# Swapping side chains on a nanobody against a bacterial VHL-like domain

The target is a von Hippel-Lindau disease tumour suppressor beta domain-containing protein from a Planctomycetaceae bacterium, and the sequence used may be just one domain of it. The site spans several strands and their neighbouring loops, mixing aromatic, polar and charged side chains.

Target sequence: MKWVPTGKTEPPKSRGGTATTIVFQNKSEQSVKLYWISYQGERRFYSELKSGKNHRQNTYSNAVWLVTDKDDKPLGHFITGGEEANAIIK

Starting nanobody: EVQLVESGGGLVQAGGSLRLSCVASGISLKNNIVAWYRQPPGNERDWVATIFEDETDYADSVKGRFTVSRDNAKNTLYLQMNSLEPEDTATYYCWDFDDNIWGQGTLVTVSS

Numbering runs sequentially along each chain rather than following an antibody scheme. All structures and binding effects here are computed, not measured. Each candidate is built on the best design so far, the incumbent, and compared with it.

## 1. E55F

The nanobody's Glu55, in CDR2, hydrogen-bonds to target Ser38 and the backbone of Tyr39 and Gln40, rests against the latter two, and sits near the like-charged Glu42. With E55F, predicted binding comes out about equal to the incumbent's, so the starting design stays.

Phenylalanine keeps only the Tyr39 contact. Ring packing and relief of charge repulsion may offset the lost hydrogen bonds.

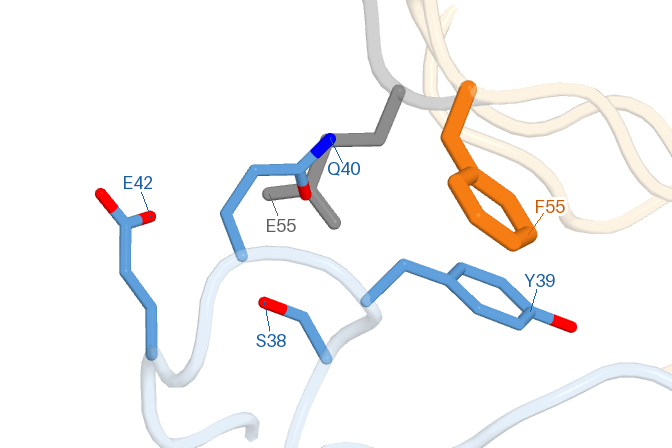
E55F beside target Ser38, Tyr39, Gln40 and Glu42, with the old side chain gray, the new one orange and target residues blue. In every panel, a dashed line is a polar contact in that particular model; the text follows the consensus of the predictions, so the two can differ.

## 2. F52M+F97P

Binder Phe52, in CDR2, lies against target Trp36, Ser38 and Arg44. Phe97, in CDR3, nestles among target Tyr46, Asn58, Thr59, Tyr60 and Trp65, with a backbone hydrogen bond to Asn58. Predicted binding drops sharply for this pair.

No reliable bound structure emerges. Two rings disappear and proline constrains the backbone, but neither swap can be blamed alone.

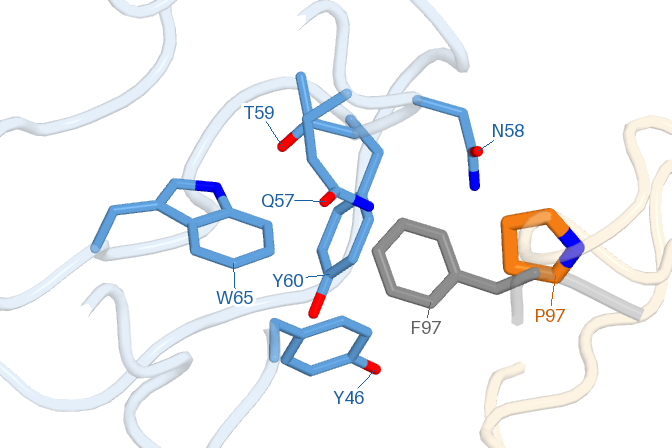
F97P, overlaid on the earlier design's pose, with target Tyr46, Asn58, Tyr60 and Trp65.

## 3. D57Y

Asp57, in the binder's CDR2, forms a salt bridge with target Arg15, hydrogen-bonds to the Gly16 backbone and touches Tyr39. The D57Y variant is predicted to bind far less strongly than the incumbent.

Its placement is uncertain. Plausibly, a bulky ring fits poorly here and offers nothing to replace the polar contacts.

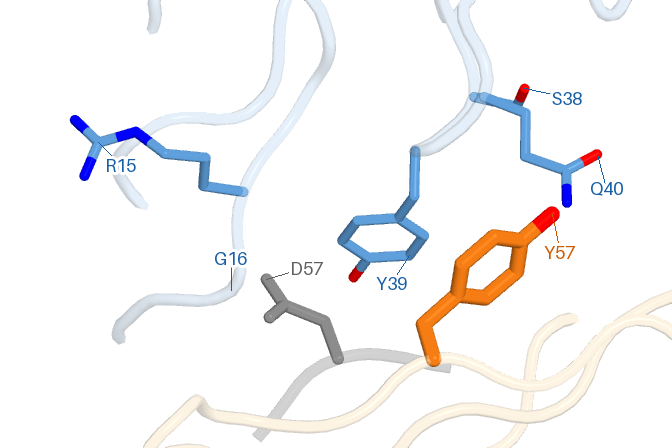
D57Y near target Arg15, Gly16 and Tyr39.

## 4. F97R

Binder Phe97 occupies the patch lined by target Tyr46, Tyr60 and Trp65. With F97R, the nanobody is expected to hold the target much less firmly.

The model cannot settle on a complex. Burying a charge in this largely aromatic patch is probably costly.

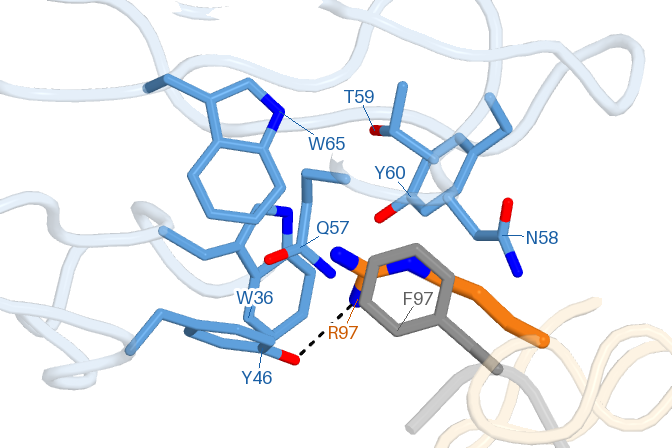
F97R among target Tyr46, Asn58, Tyr60 and Trp65.

## 5. T50Y+D57M

In CDR2, binder Thr50 touches target Tyr39, while Asp57 pairs with target Arg15. Against the incumbent, T50Y+D57M is a predicted draw and is not kept.

Tyr50 reaches target Gly16, Tyr39 and Tyr60, and Met57 lies against Arg15 and Tyr39. The salt bridge thus seems replaceable, perhaps because added packing compensates.

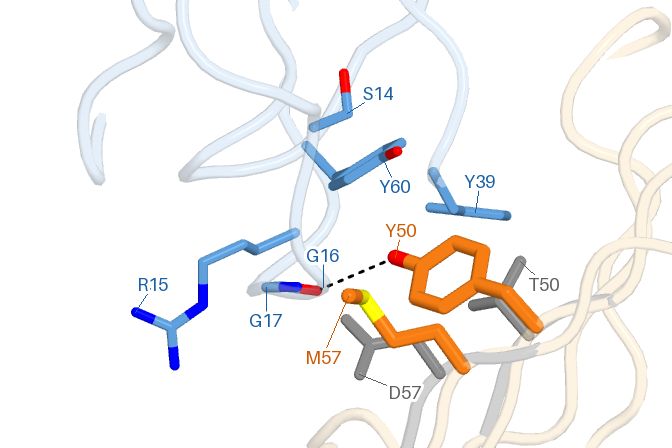
T50Y+D57M with target Arg15, Gly16, Tyr39 and Tyr60.

## 6. F52Y

The ring of binder Phe52 contacts target Trp36, Ser38 and Arg44. With F52Y, predicted binding comes out stronger, and this candidate becomes the incumbent.

Tyrosine touches the same residues. Its hydroxyl may suit the polar surroundings, but no new contact explains the gain.

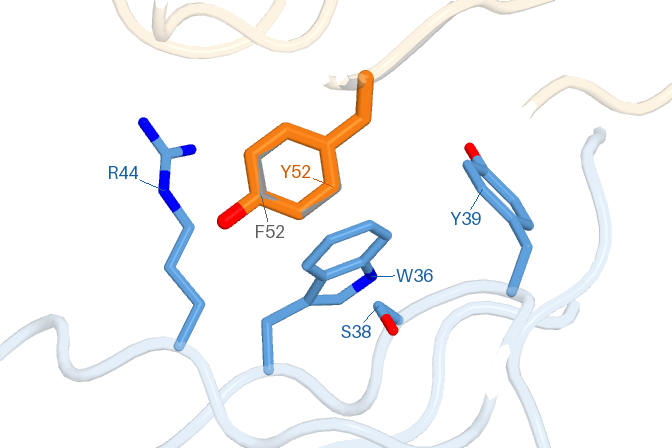
F52Y beside target Trp36, Ser38 and Arg44.

## 7. E55Y

Binder Glu55 still hydrogen-bonds to the target's Ser38–Gln40 stretch. For E55Y, computed binding goes down.

Tyrosine rests on target Tyr39 without those bonds, and binder Asp57 loses touch with Tyr39. Phenylalanine broke even with similar contacts, albeit before F52Y, and the contacts leave that difference unexplained.

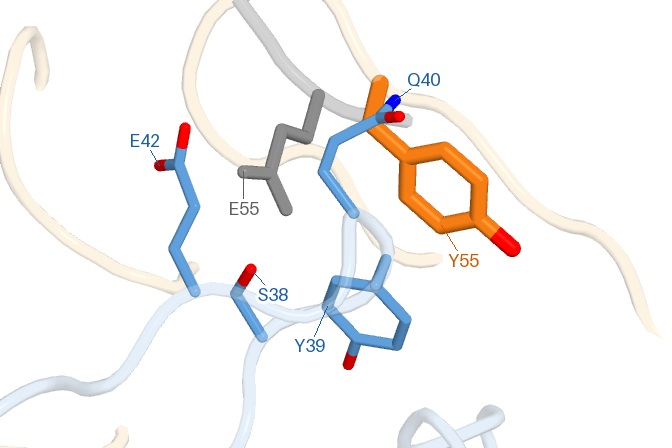
E55Y near target Ser38, Tyr39, Gln40 and Glu42.

## 8. Y52D

Binder Tyr52 covers target Trp36, Ser38 and Arg44. Modelling has the Y52D variant binding far more weakly than the incumbent.

No convincing pose is found. An acid near target Arg44 sounds attractive, but it apparently cannot replace a ring's broad surface.

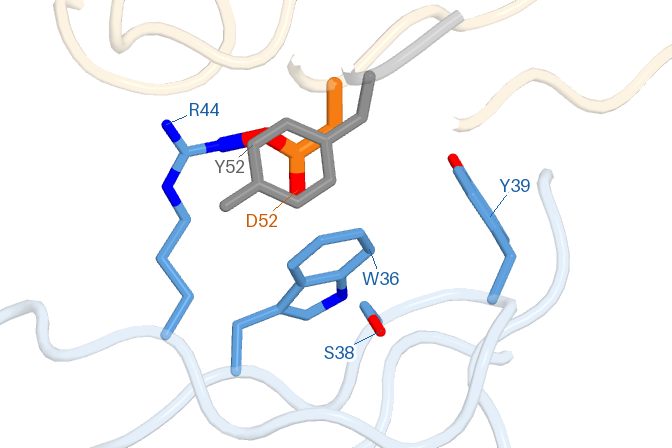
Y52D with target Trp36, Ser38 and Arg44.

## 9. F97M+D98Y

In CDR3, binder Phe97 fills the aromatic patch, while Asp98 makes a salt bridge to target Arg44 and a hydrogen bond to Tyr46. With F97M+D98Y, the predicted grip on the target loosens.

Met97 keeps the ring's packing partners. Tyr98 loses both of aspartate's bonds and makes a backbone hydrogen bond to target Asn58. That trade is the likelier cause, though the swaps are not separated here.

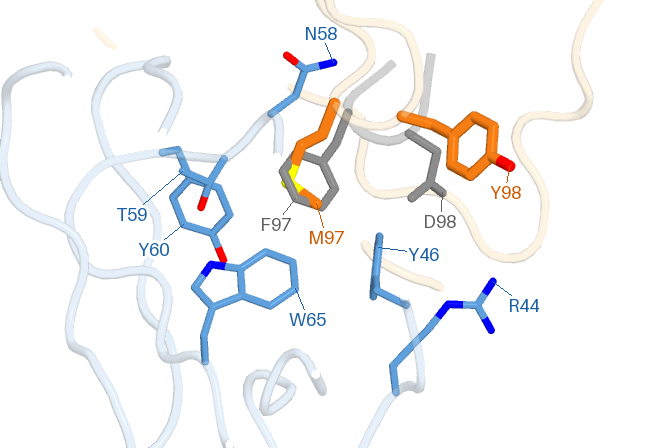
F97M+D98Y with target Arg44, Tyr46, Asn58, Tyr60 and Trp65.

## 10. E53L+F97M

Binder Glu53, in CDR2, has no lasting target contact, and Phe97 sits in the aromatic patch. In the predictions, E53L+F97M far outperforms the incumbent, and both swaps carry forward.

Leu53 makes no steady contact either, while Met97 touches target Tyr46, Asn58, Thr59 and Tyr60 but not Trp65. A flexible side chain may fit better, or shedding an acid may help. The contacts do not explain the gain, and neither swap is tested alone.

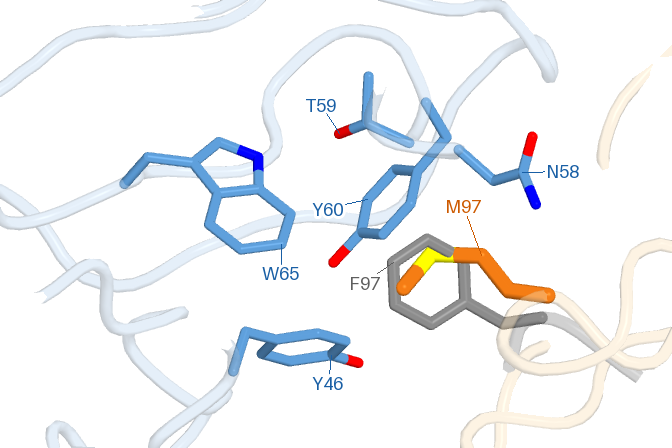
F97M among target Tyr46, Asn58, Thr59, Tyr60 and Trp65.

## 11. Y52N

Binder Tyr52 spans target Trp36, Ser38 and Arg44. With Y52N, predicted binding comes out far weaker than the incumbent's.

Asparagine still touches Trp36 and even hydrogen-bonds to Arg44, but no longer packs against Ser38 or Arg44. As with aspartate, a small polar group seems a poor substitute for a ring.

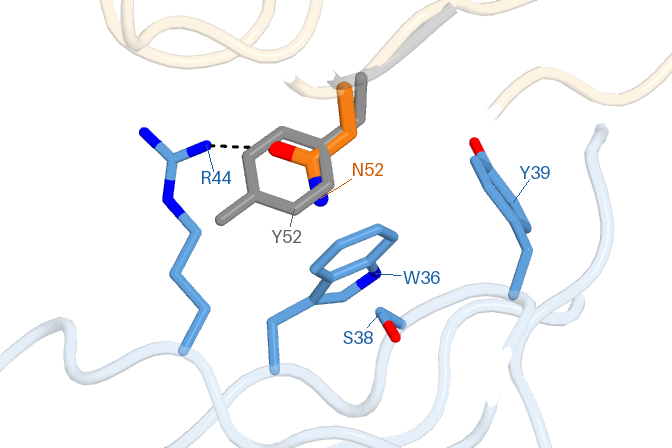
Y52N beside target Trp36, Ser38 and Arg44.

## 12. D98Q

Binder Asp98 engages target Arg44 and Tyr46. For D98Q, modelled binding falls.

Glutamine loses these contacts, making only a backbone hydrogen bond to target Asn58. This echoes D98Y and suggests that the short, charged side chain matters.

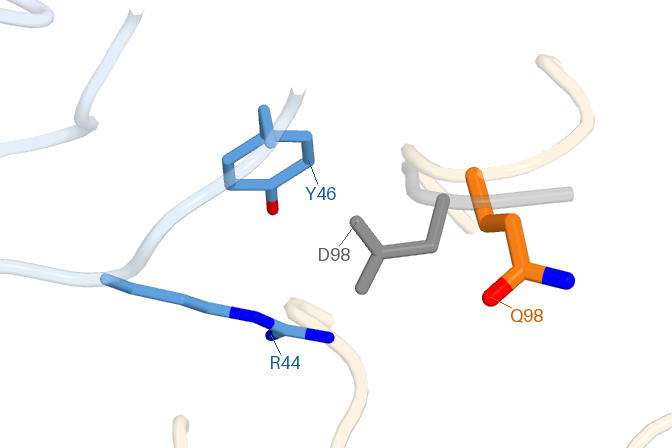
D98Q near target Arg44 and Tyr46.

## 13. N31V+T56A

Binder Asn31, in CDR1, makes a backbone hydrogen bond to target Arg44, and Thr56, in CDR2, only grazes target Tyr39. This variant is predicted to bind less strongly than the incumbent.

Both contacts survive, so they do not account for the decline. Either swap might affect loop shape.

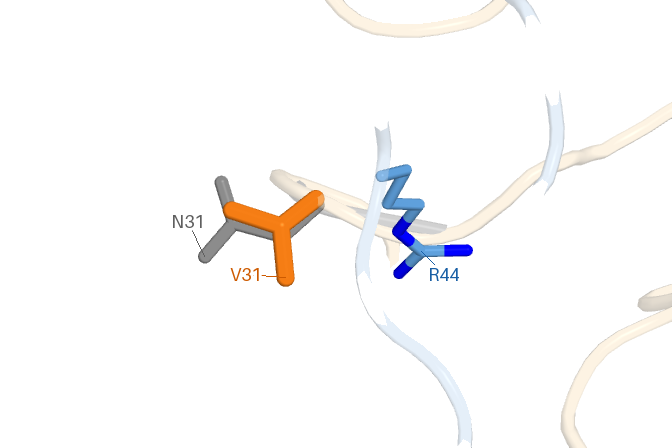
N31V beside target Arg44.

## 14. E55S

Binder Glu55 reaches target Ser38, Tyr39 and Gln40. With E55S, the nanobody holds the target far less firmly in the model.

Serine touches only Tyr39, and binder Tyr52 loses contact with target Ser38. Serine is probably too short for the hydrogen bonds and too small to compensate by packing.

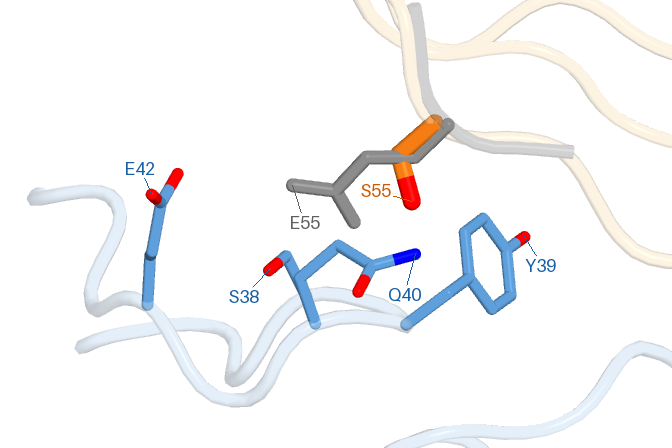
E55S with target Ser38, Tyr39, Gln40 and Glu42.

## 15. I33V

Ile33, in the binder's CDR1, leans on target Trp36. I33V underperforms the incumbent in predicted binding.

Valine still touches Trp36 but, one carbon smaller, may fill the space less well. Farther away, binder Asp57 stops packing against target Arg15, while Asn100 gains a hydrogen bond to target Asn58.

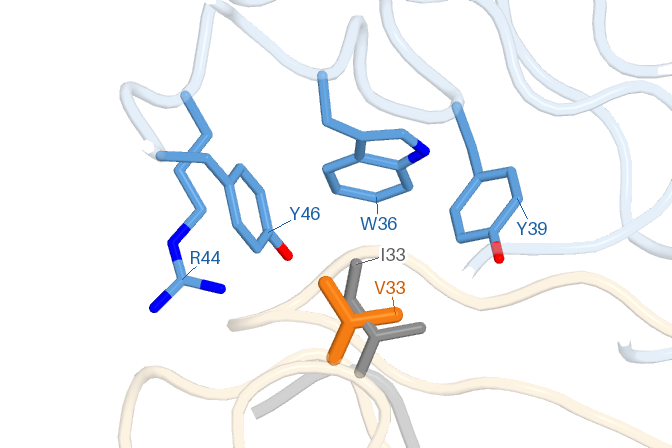
I33V near target Trp36, Tyr39, Arg44 and Tyr46.

## 16. E55L

Binder Glu55 supplies both hydrogen bonds and packing along target Ser38–Gln40. With E55L, computed binding comes out weaker.

Leucine touches only Gln40, and binder Tyr52 again parts from target Ser38. Its bulk may soften the loss compared with serine, but it cannot make glutamate's hydrogen bonds.

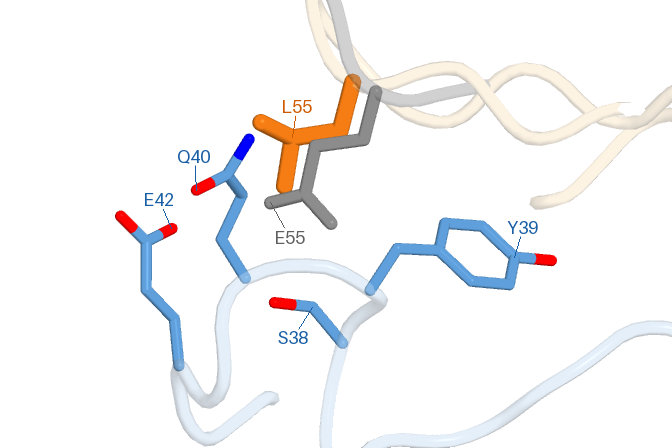
E55L beside target Ser38, Tyr39, Gln40 and Glu42.

## 17. D99S

Binder Asp99, in CDR3, has no persistent contact with the target. For D99S, predicted binding goes up, making this the incumbent.

Serine merely brushes target Asn58, but other contacts shift. Binder Ile33 gains target Arg44, Met97 trades Asn58 for Trp65, and Asp98 adds a backbone hydrogen bond to Asn58. Binder Tyr58 loses a backbone bond to target Arg15. Removing a charge next to Asp98 may let CDR3 settle more comfortably.

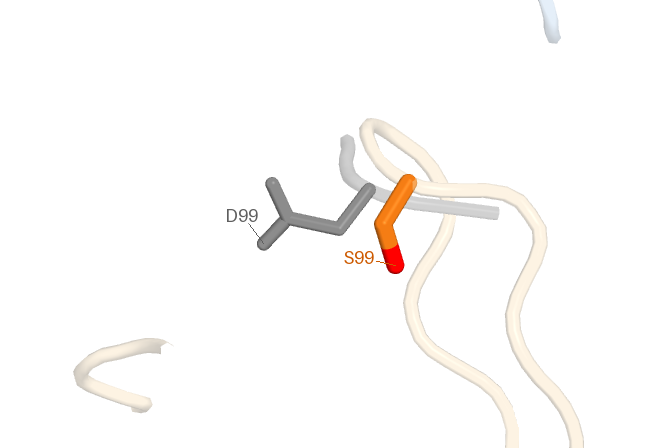
D99S, with no target residue close enough to be drawn.

## What this target wants from a binder

The best design overall carries F52Y+E53L+F97M+D99S. It has a confidently modelled interface and is predicted to bind far better than the starting nanobody.

Final sequence: EVQLVESGGGLVQAGGSLRLSCVASGISLKNNIVAWYRQPPGNERDWVATIYLDETDYADSVKGRFTVSRDNAKNTLYLQMNSLEPEDTATYYCWDMDSNIWGQGTLVTVSS

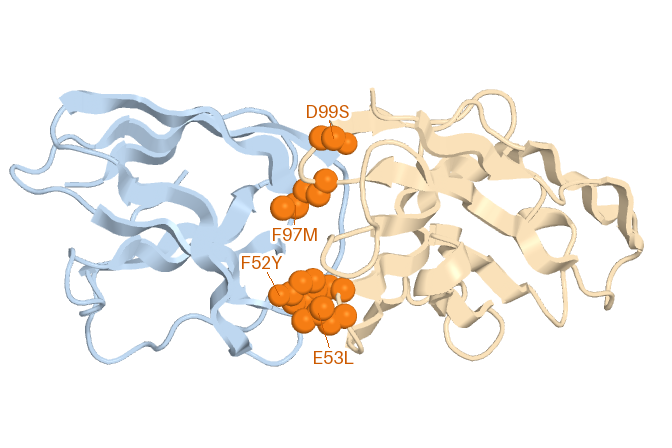
The whole final complex, with the target pale blue, the binder pale orange and the side chains that differ from the start as orange spheres.

The predictions favor an aromatic ring at binder position 52, preferably tyrosine, against target Trp36, Ser38 and Arg44, with isoleucine rather than valine at binder position 33 beside it. Position 97 suits a nonpolar side chain, methionine or phenylalanine, in the patch formed by target Tyr46, Tyr60 and Trp65. Framework residues Tyr37, Trp47 and Trp102, never varied, contact target Gly16, Gly17 and Ala19.

The models also favor keeping acids that have partners: binder Asp98 for target Arg44 and Tyr46, Glu55 for Ser38–Gln40, and Asp57 for Arg15. Only E55F and T50Y+D57M replace any of these without a predicted cost. Acids lacking steady contacts are worth varying, as D99S shows and E53L, tested only in a pair, may suggest.

The swaps to avoid, on these predictions, are small polar residues at binder position 52, serine, leucine or tyrosine at 55, tyrosine at 57, arginine at 97 and loss of the acid at 98.